# Fitting a nanobody to translation initiation factor IF-1

How can one binding surface accommodate greasy side chains, charged groups and exposed backbone all at once? This site on translation initiation factor IF-1 from Roseibacillus ishigakijimensis poses that problem. A helical stretch offers serines, leucines and a proline, while the neighbouring strands mix hydrophobic residues with acidic and basic ones.

Target sequence: MPTEPIVTTATVTSERDERTVSLALRNGKITLGHLAKASLSLRPLLTPGTRVQVEMTSFDFEKARIVKVLED

The binder is a nanobody (VHH) of 120 residues, with three binding loops, CDR1 to CDR3.

Starting sequence: QVQLVETGGGLVQAGGSLRLSCAASGNISSIYLQGWFRQAPGKQRELVAAIFRSGRLRYADSVKGRFTISRDNTKGSVYLQMNSLKPEDTAVYYCAALEQPGYGDWERYWGRGTQVTVSS

The two are predicted to dock like this:
């Protein structure tokens, strides 16, 4: 069972590779956003300026798992 | 499963217009987003325009003011009106749909594509 993640929003700042992009958090901090296999279908939408919902863990605040593309 | 079929591509002179249509079949009730991507030779596929289930729209900067996406909510059909076409709009245009079967789970569907060629 996964632990309770921190769920928040972020904005894509740059593309990196098929599974990763750079994200800006609401406080302006840059973090690495990654896609699990089940979310790879989102990748074509992850261009700069795209808003996403992410999960972050207590152990790795430098990574965020992208779980949804937001409408705005 | 969802099947997508594009129509309306072709050859047009610069400054001209085309209208692309995308018919969707299958269970479309779970679709989160529908839209258009394009791929020019030697380039990666890029988003052109999208419409979310809510009706909110998104456009690539390169097409804003020239292209308009719309949807017939009754049929689930999606359209792309392309005006003021330029040679750099030449590409295969793909209709796309994105659905969310579950939290963090996403399925993407592509049509087979329709060629748009803009001559100078």
């Amino acid at each position: 069972m996964p632990t309770e993640p921190i769920v928040t929003t972020a904005t894509v700042t740059s593309e990196r590779d098929e599974r990763t992009v750079s994200l800006a958090l609401r406080n302006g901090k840059i973090t690495l956003g990654h896609l699990a296999k089940a979310s790879l279908s989102l990748r074509p939408l992850l261009t700069p300026g795209t808003r996403v919902q992410v999960e972050m863990t207590s152990f790795d605040f430098e990574k965020a798992r992208i779980v949804k593309v937001l409408e705005d | 499963q969802v099947q997508l079929v594009e129509t309306g591509g072709g050859l047009v002179q610069a400054g001209g217009s085309l209208r692309l249509s995308c018919a969707a079949s299958g269970n479309i009730s779970s679709i989160y987003l529908q839209g258009w991507f394009r791929q020019a030779p030697g380039k990666q596929r890029e988003l052109v325009a999208a419409i979310f289930r809510s009706g909110r729209l998104r456009y690539a900067d390169s097409v804003k003011g020239r292209f308009t996406i719309s949807r017939d909510n009754t049929k689930g059909s999606v359209y792309l009106q392309m005006n003021s076409l330029k040679p750099e709009d030449t590409a295969v245009y793909y209709c796309a749909a994105l659905e969310q079967p579950g939290y963090g789970d996403w399925e993407r569907y592509w049509g087979r594509g329709t060629q748009v060629t803009v001559s100078s």

All structures and changes in binding here come from computation, not measurement. Numbering is sequential along each chain and follows no antibody scheme. Target residues are always marked as such, and all others are the binder's. Each mutant is made from, and compared with, the template, meaning the best design so far.

## 1. L98F/G104A

Problem: In CDR3, L98 rests against target S41 and L42, and the G104 backbone hydrogen-bonds to target S39. Is L98F/G104A predicted to bind better than the starting template, worse, or the same?

Solution: Far worse. No reliable binding pose emerges, so the new contacts are unknown. Phenylalanine may crowd the target helix where leucine fits, although neither mutation is tested alone.

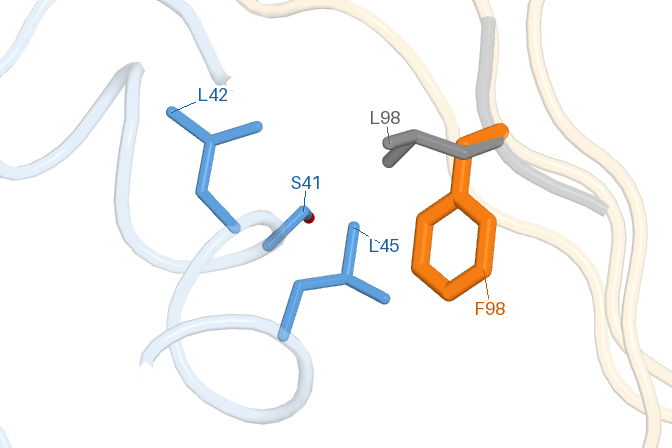
L98F overlaid on the template's pose, with the old side chain gray, the new one orange, and target S41, L42 and L45 blue. Throughout, dashed lines are the polar contacts of just the one model drawn; some don't hold up in repeat predictions, and the text doesn't count them.

## 2. Y103W/E107D

Problem: In CDR3, Y103 lies against target E55 and V67 and hydrogen-bonds to that glutamate, while E107 grazes target S41. How does Y103W/E107D affect the favourability of binding?

Solution: Predicted favourability drops steeply, and the mutant cannot be placed with confidence. Tryptophan is larger than tyrosine and lacks its hydroxyl, so it may fit poorly beside target E55. The template stays.

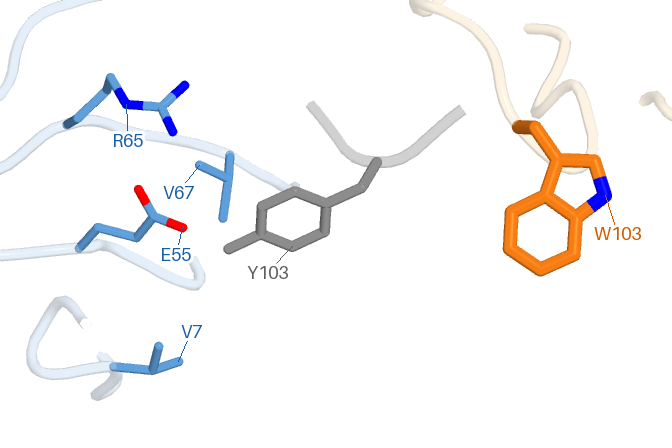
Y103W overlaid on the template's pose, near target V7, E55, R65 and V67.

## 3. S54E/E107A

Problem: S54 in CDR2 hydrogen-bonds to target E71, a loop residue, and E107 lightly brushes target S41. Does S54E/E107A strengthen binding?

Solution: No, predicted binding gets much weaker, and no trustworthy pose remains. A plausible cause is that E54 replaces a hydrogen-bond donor with a negative charge beside the target's glutamate.

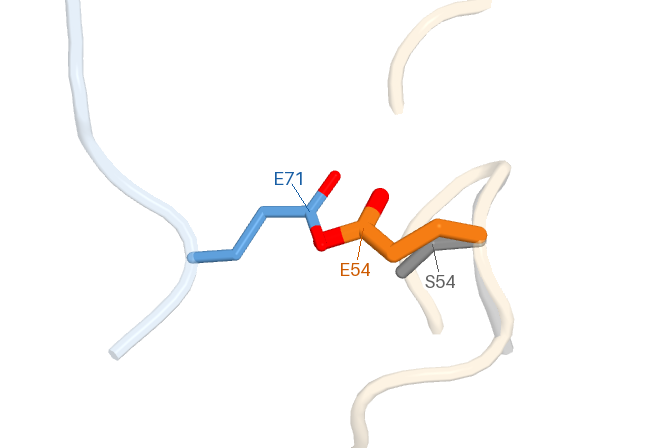
S54E overlaid on the template's pose, beside target E71.

## 4. S54K/W106T

Problem: S54 bonds to target E71. W106 in CDR3 nestles against target S39, L42 and K68, and hydrogen-bonds to target S41 and the backbone of target A38 and V67. Evaluate the effect of S54K/W106T on affinity.

Solution: Computed affinity decreases sharply, leaving the pose uncertain. Threonine probably cannot span helix and strand as the indole ring does, though K54 may share the blame.

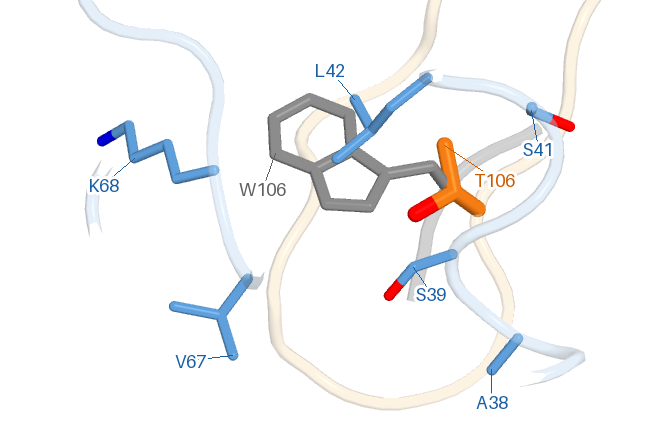
W106T overlaid on the template's pose, among target A38, S39, S41, L42, V67 and K68.

## 5. R58K/G104A

Problem: R58 in CDR2 hydrogen-bonds to target T50 and the backbone of target L70, while G104 bonds to target S39. Is R58K/G104A a better binder than the template?

Solution: Yes, it is predicted to be the better binder, and it becomes the template. A104 keeps the backbone bond and adds contact with target V67. K58 only skims target T50, and R56 loses touch with target D72. The added methyl may offset those losses in this setting, but the two mutations cannot be credited separately.

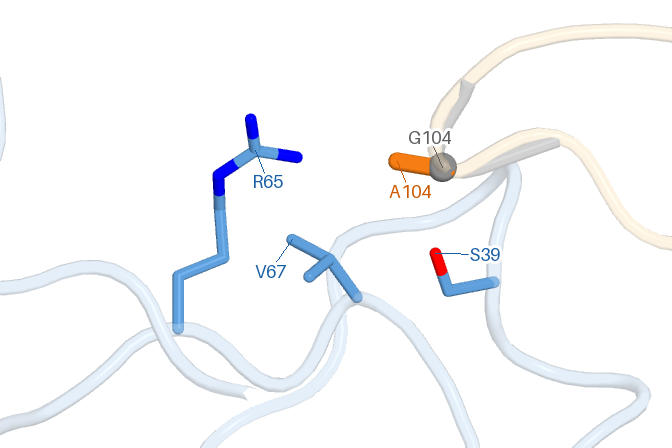
G104A with target S39, R65 and V67.

## 6. F52W/Y103R

Problem: F52 in CDR2 leans on target L70 and E71, and Y103 engages target E55 and V67. Does F52W/Y103R make the binder less effective?

Solution: Yes, far less effective in the prediction, with no dependable pose. Arginine could in principle pair with target E55, but it may be a poor substitute for a ring lying against valine. The part played by W52 is unresolved here.

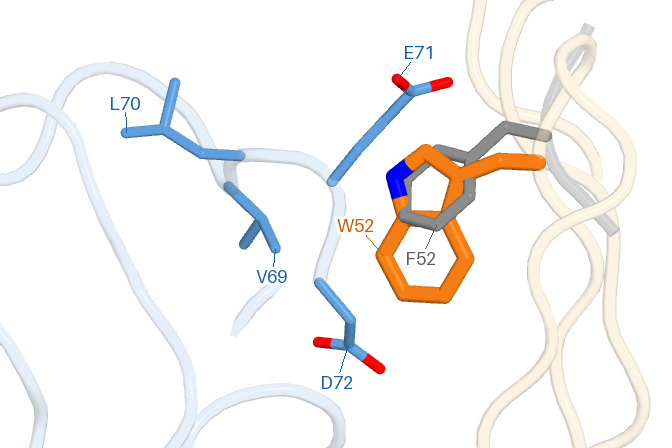
F52W with target V69, L70, E71 and D72.

## 7. E99L/P101L

Problem: Neither E99 nor P101, both in CDR3, makes lasting contact with the target. Is E99L/P101L expected to bind better than the template, worse, or the same?

Solution: Better, and both mutations carry forward. Neither leucine touches the target consistently, so contacts do not explain the gain. Removing a charge and a proline might change the shapes the loop prefers.

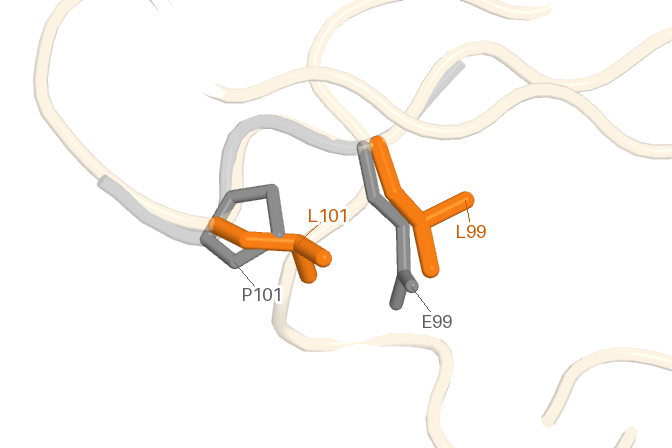
E99L/P101L, with no target residue near enough to draw.

## 8. F52V/L98R

Problem: F52 covers target L70 and E71, while L98 meets target S41 and L42. What does F52V/L98R do to the favourability of binding?

Solution: Predicted favourability falls a long way, and no convincing pose is found. Valine offers less packing surface than phenylalanine, and arginine may bury an unpaired charge beside target L42. Either could contribute.

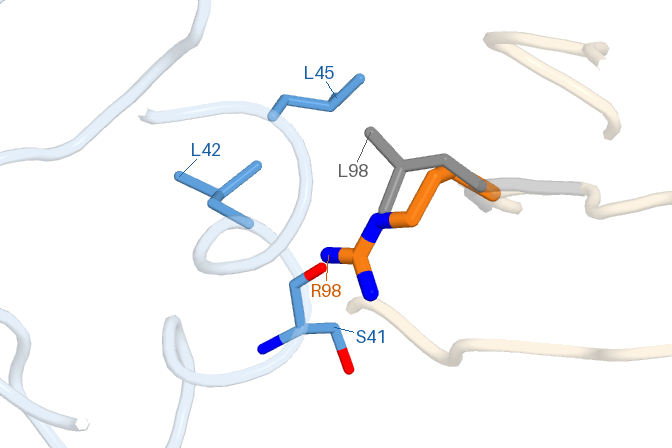
L98R overlaid on the template's pose, near target S41, L42 and L45.

## 9. R56N/R108M

Problem: R56 in CDR2 touches target E71 and bonds to its backbone. R108 in CDR3 hydrogen-bonds to the backbone of target L40 and S41 and lies against target S41 and P44. Does R56N/R108M strengthen binding?

Solution: Yes, modelled binding strengthens, making this the new template. N56 hydrogen-bonds to target E71. M108 retains a bond from its own backbone to target S41 and contacts target P44 and L45, while W106 loses its bond to target S41. Methionine plausibly suits this nonpolar patch, although its effect is not isolated.

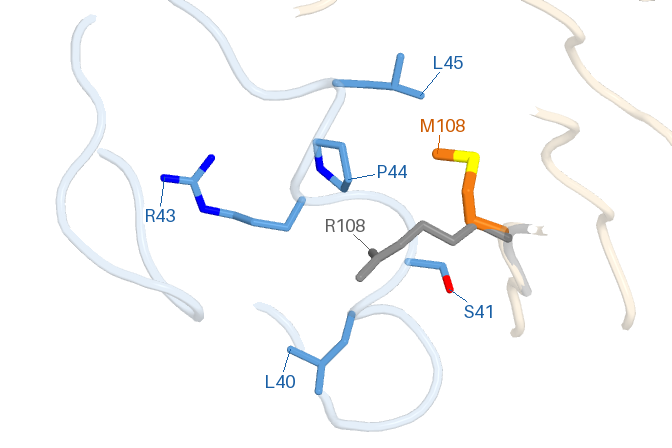
R108M with target L40, S41, R43, P44 and L45.

## 10. L33E/S54F

Problem: L33 in CDR1 sits against target L45, and S54 bonds to target E71. Evaluate the effect of L33E/S54F on affinity.

Solution: Predicted affinity decreases greatly. The binder adopts a different pose, with E33 against target F59 and F54 lacking a steady partner. Placing a charge against leucine while removing a hydrogen bond probably undermines the original arrangement.

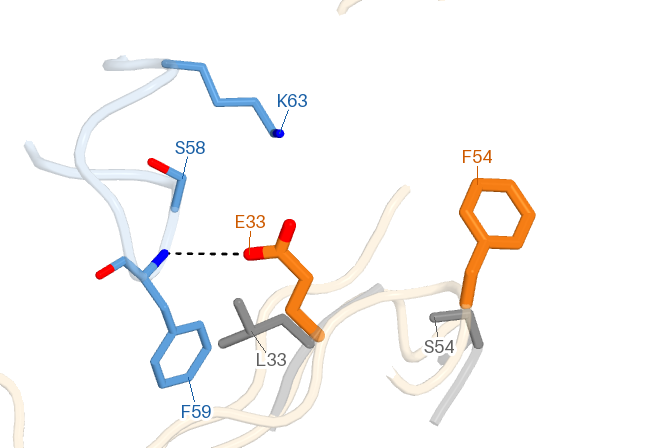
L33E/S54F with target S58, F59 and K63, the template overlaid on the mutant's pose.

## 11. K58R/A104G

Problem: K58 scarcely reaches target T50, while A104 bonds to target S39 and touches target V67. Is K58R/A104G, which restores two starting residues, a better binder than the template?

Solution: No, they are predicted to be on par, so K58 and A104 stay. R58 regains its bond to target T50, and G104 gives up the contact with target V67. Since this pair mattered in mutant 5, its value seems to depend on the surrounding sequence.

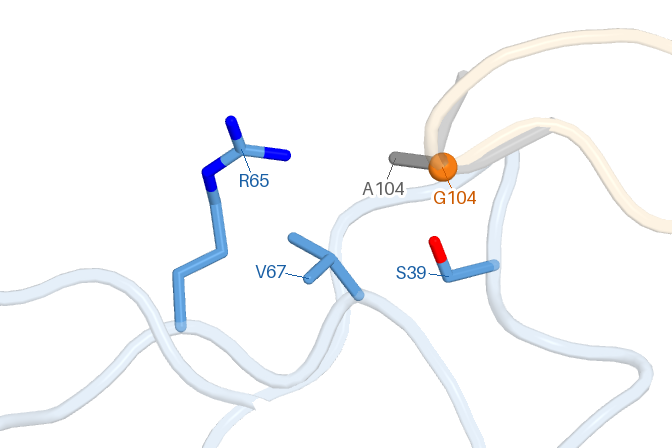
A104G with target S39, R65 and V67.

## 12. D105E/E107G

Problem: In CDR3, D105 and E107 make only glancing contact with target A38 and S41, respectively. Does D105E/E107G make the binder less effective?

Solution: No, it is computed to be about equally effective, and the template stays. E105 now rests on target A38, G107 remains marginal, and W106 and M108 regain contacts with target S41. These additions at the rim apparently count for little.

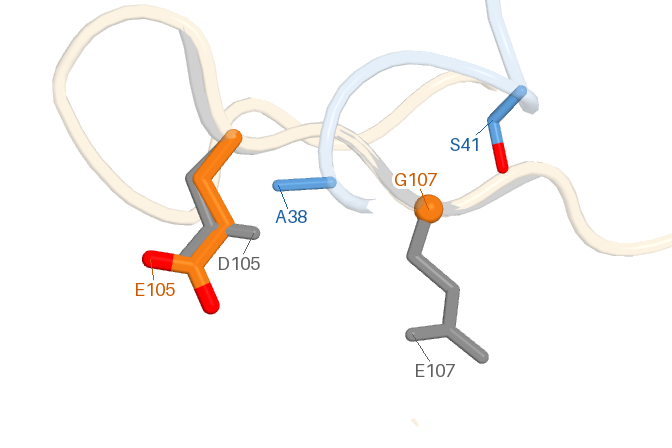
D105E/E107G with target A38 and S41.

## 13. S54G/N56R

Problem: S54 and N56 both hydrogen-bond to target E71. Is S54G/N56R predicted to bind better than the template, worse, or the same?

Solution: About the same, so it is not adopted. G54 bonds to target E71 through its own backbone, R56 bonds to that glutamate's backbone, and F52 gains contact with target V69. CDR2 seems able to hold this loop in several ways. The harmless return of R56 also hints that R108M mattered more in mutant 9.

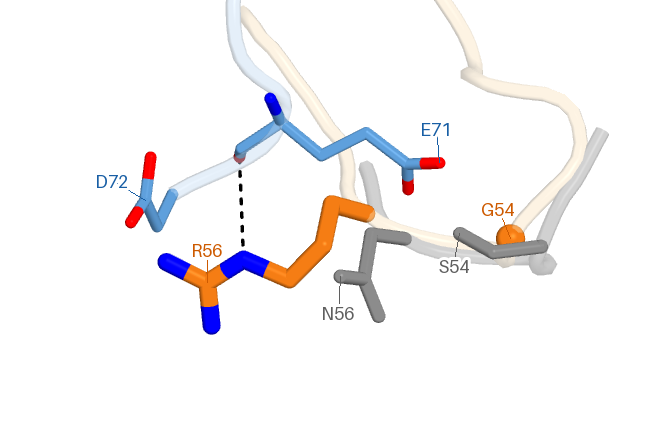
S54G/N56R with target E71 and D72.

## 14. Y32L/S54T

Problem: Y32 in CDR1 lies along target K68 and hydrogen-bonds to the backbone of target V69, while S54 bonds to target E71. How does Y32L/S54T affect the favourability of binding?

Solution: Predicted favourability goes down. L32 has no stable target contact, whereas T54 keeps the bond to target E71 and adds packing. New contacts from D105 to target A38 and from W106 to target S41 do not compensate. Losing the tyrosine's ring and hydroxyl is the likelier cause.

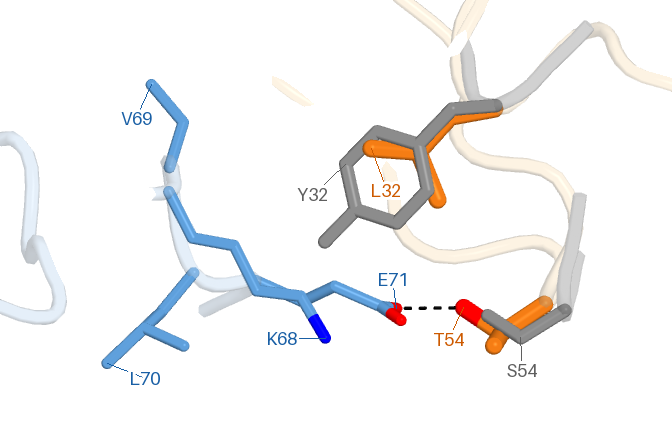
Y32L/S54T with target K68, V69, L70 and E71.

## 15. N56R/K58I

Problem: N56 touches and hydrogen-bonds to target E71, and K58 grazes target T50. Does N56R/K58I strengthen binding?

Solution: No, predicted binding stays about the same, and the template is kept. R56 touches target E71 without a hydrogen bond, I58 has no steady partner, and F52 picks up target V69. The polar contacts at positions 56 and 58 appear dispensable.

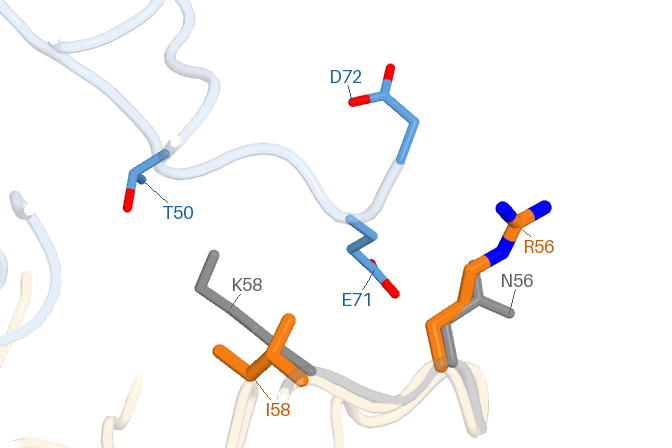
N56R/K58I with target T50, E71 and D72.

## 16. F52W/K58R

Problem: F52 rests on target L70 and E71, while K58 just reaches target T50. Evaluate the effect of F52W/K58R on affinity.

Solution: There is no discernible effect on predicted affinity, so the template stands. W52 keeps the same partners. R58 bonds to target T50 and forms a salt bridge with target D72, perhaps worth little because water competes for exposed charges. Tolerance of W52 here points to Y103R as the likelier problem in mutant 6.

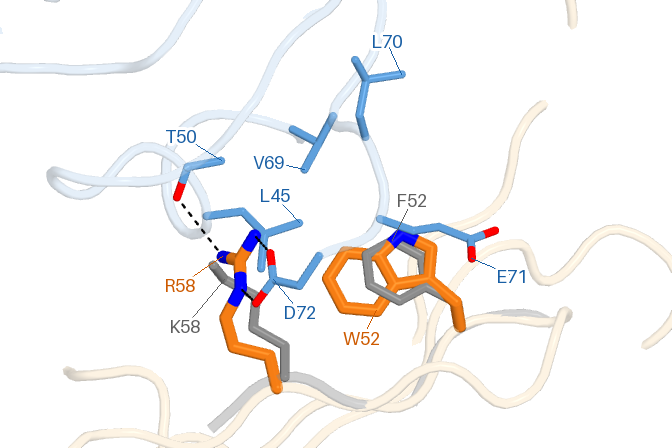
F52W/K58R with target L45, T50, V69, L70, E71 and D72.

## 17. F52A/Y103K

Problem: F52 contacts target L70 and E71, and Y103 bonds to target E55 while covering target V67. Is F52A/Y103K a better binder than the template?

Solution: No, it is predicted to be a poorer binder. A52 loses target L70, and K103 hardly reaches target E55 or V67. Y32, S54 and N56 adjust their contacts around target E71. The loss of aromatic packing at either position, or both, probably explains the decline.

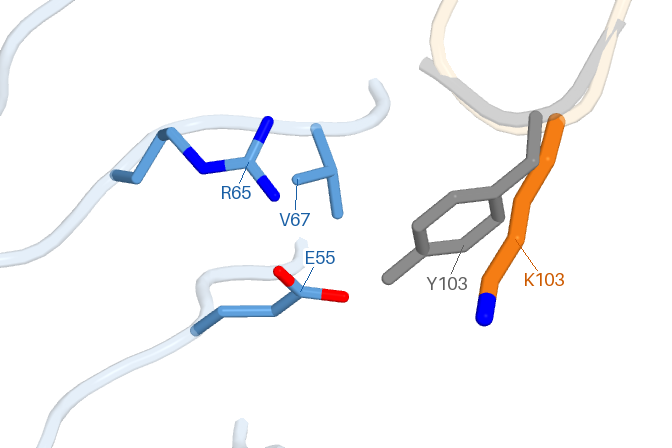
Y103K with target E55, R65 and V67.

## 18. S54G/E107I

Problem: S54 hydrogen-bonds to target E71, and E107 skims target S41. Does S54G/E107I make the binder less effective?

Solution: No, it is expected to be about equally effective, and the template is unchanged. The G54 backbone bonds to target E71, N56 loses its bond there, and I107 stays peripheral. F52 adds contact with target V69, and M108 with target S41. Neither original side chain seems essential.

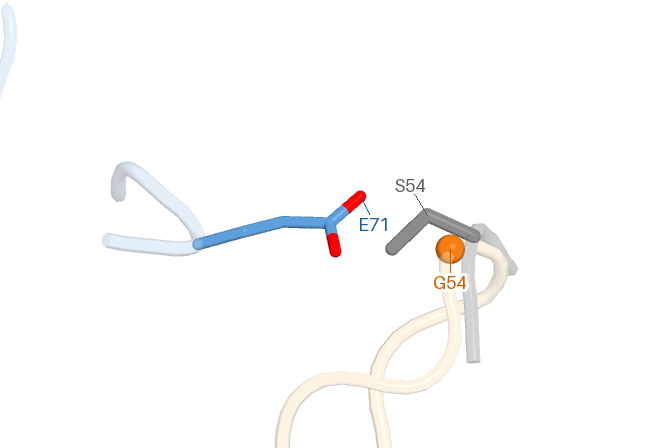
S54G beside target E71.

## 19. F52K/W106I

Problem: F52 lies on target L70 and E71. W106 sits against target S39, L42 and K68 and bonds to the backbone of target A38 and V67. Is F52K/W106I predicted to bind better than the template, worse, or the same?

Solution: Far worse, with no credible pose to inspect. Isoleucine is hydrophobic but has neither the indole's breadth nor its NH donor, and lysine brings a charge toward target L70. Both changes may hurt.

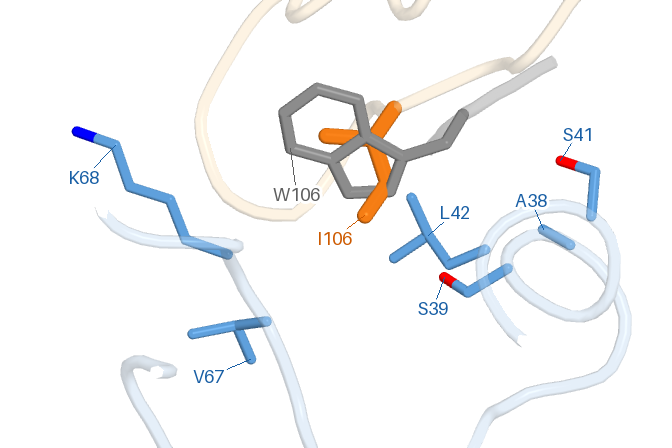
W106I overlaid on the template's pose, among target A38, S39, S41, L42, V67 and K68.

## The resulting design and what the target wants

The best design is mutant 9, which accumulates R56N/R58K/E99L/P101L/G104A/R108M. It is predicted to bind far better than the starting nanobody, and its interface is modelled with confidence.

Final sequence: QVQLVETGGGLVQAGGSLRLSCAASGNISSIYLQGWFRQAPGKQRELVAAIFRSGNLKYADSVKGRFTISRDNTKGSVYLQMNSLKPEDTAVYYCAALLQLGYADWEMYWGRGTQVTVSS

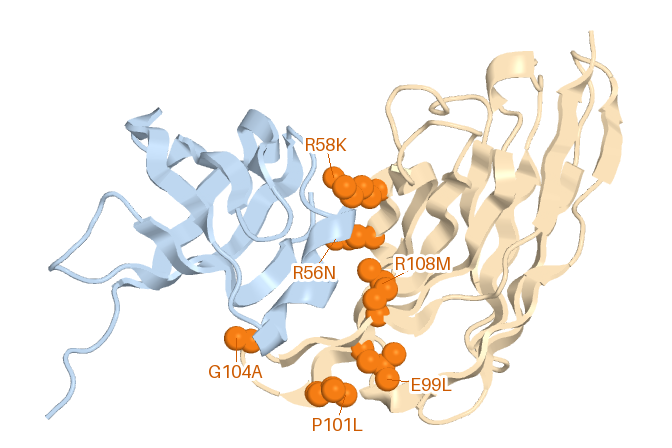
The whole final complex, with the target pale blue, the binder pale orange, and side chains that differ from the start as orange spheres.

The predictions favour a set of aromatic anchors. W106 bridges the target's helix and strand, Y103 pairs a hydrogen bond to target E55 with packing on target V67, and Y32 engages target K68 and V69. Phenylalanine or tryptophan at position 52 covers target L70. Because the mutations come in pairs, these individual roles are inferences.

Around target L42, P44 and L45, the predictions favour nonpolar partners: L33, L98 and M108, alongside the unvaried framework residues F37 and L47. Small residues suit positions 54 and 104, and the leucine pair at 99 and 101 helps without steady contact. Positions 56, 58, 105 and 107 accept some variety, and extra contacts there need not improve predicted binding.

The changes to avoid are those seen in mutants with weaker predicted binding: removing an anchor's ring, replacing Y103 even with tryptophan, putting charge at 33, 54 or 98, and placing a bulky ring at 54 or 98.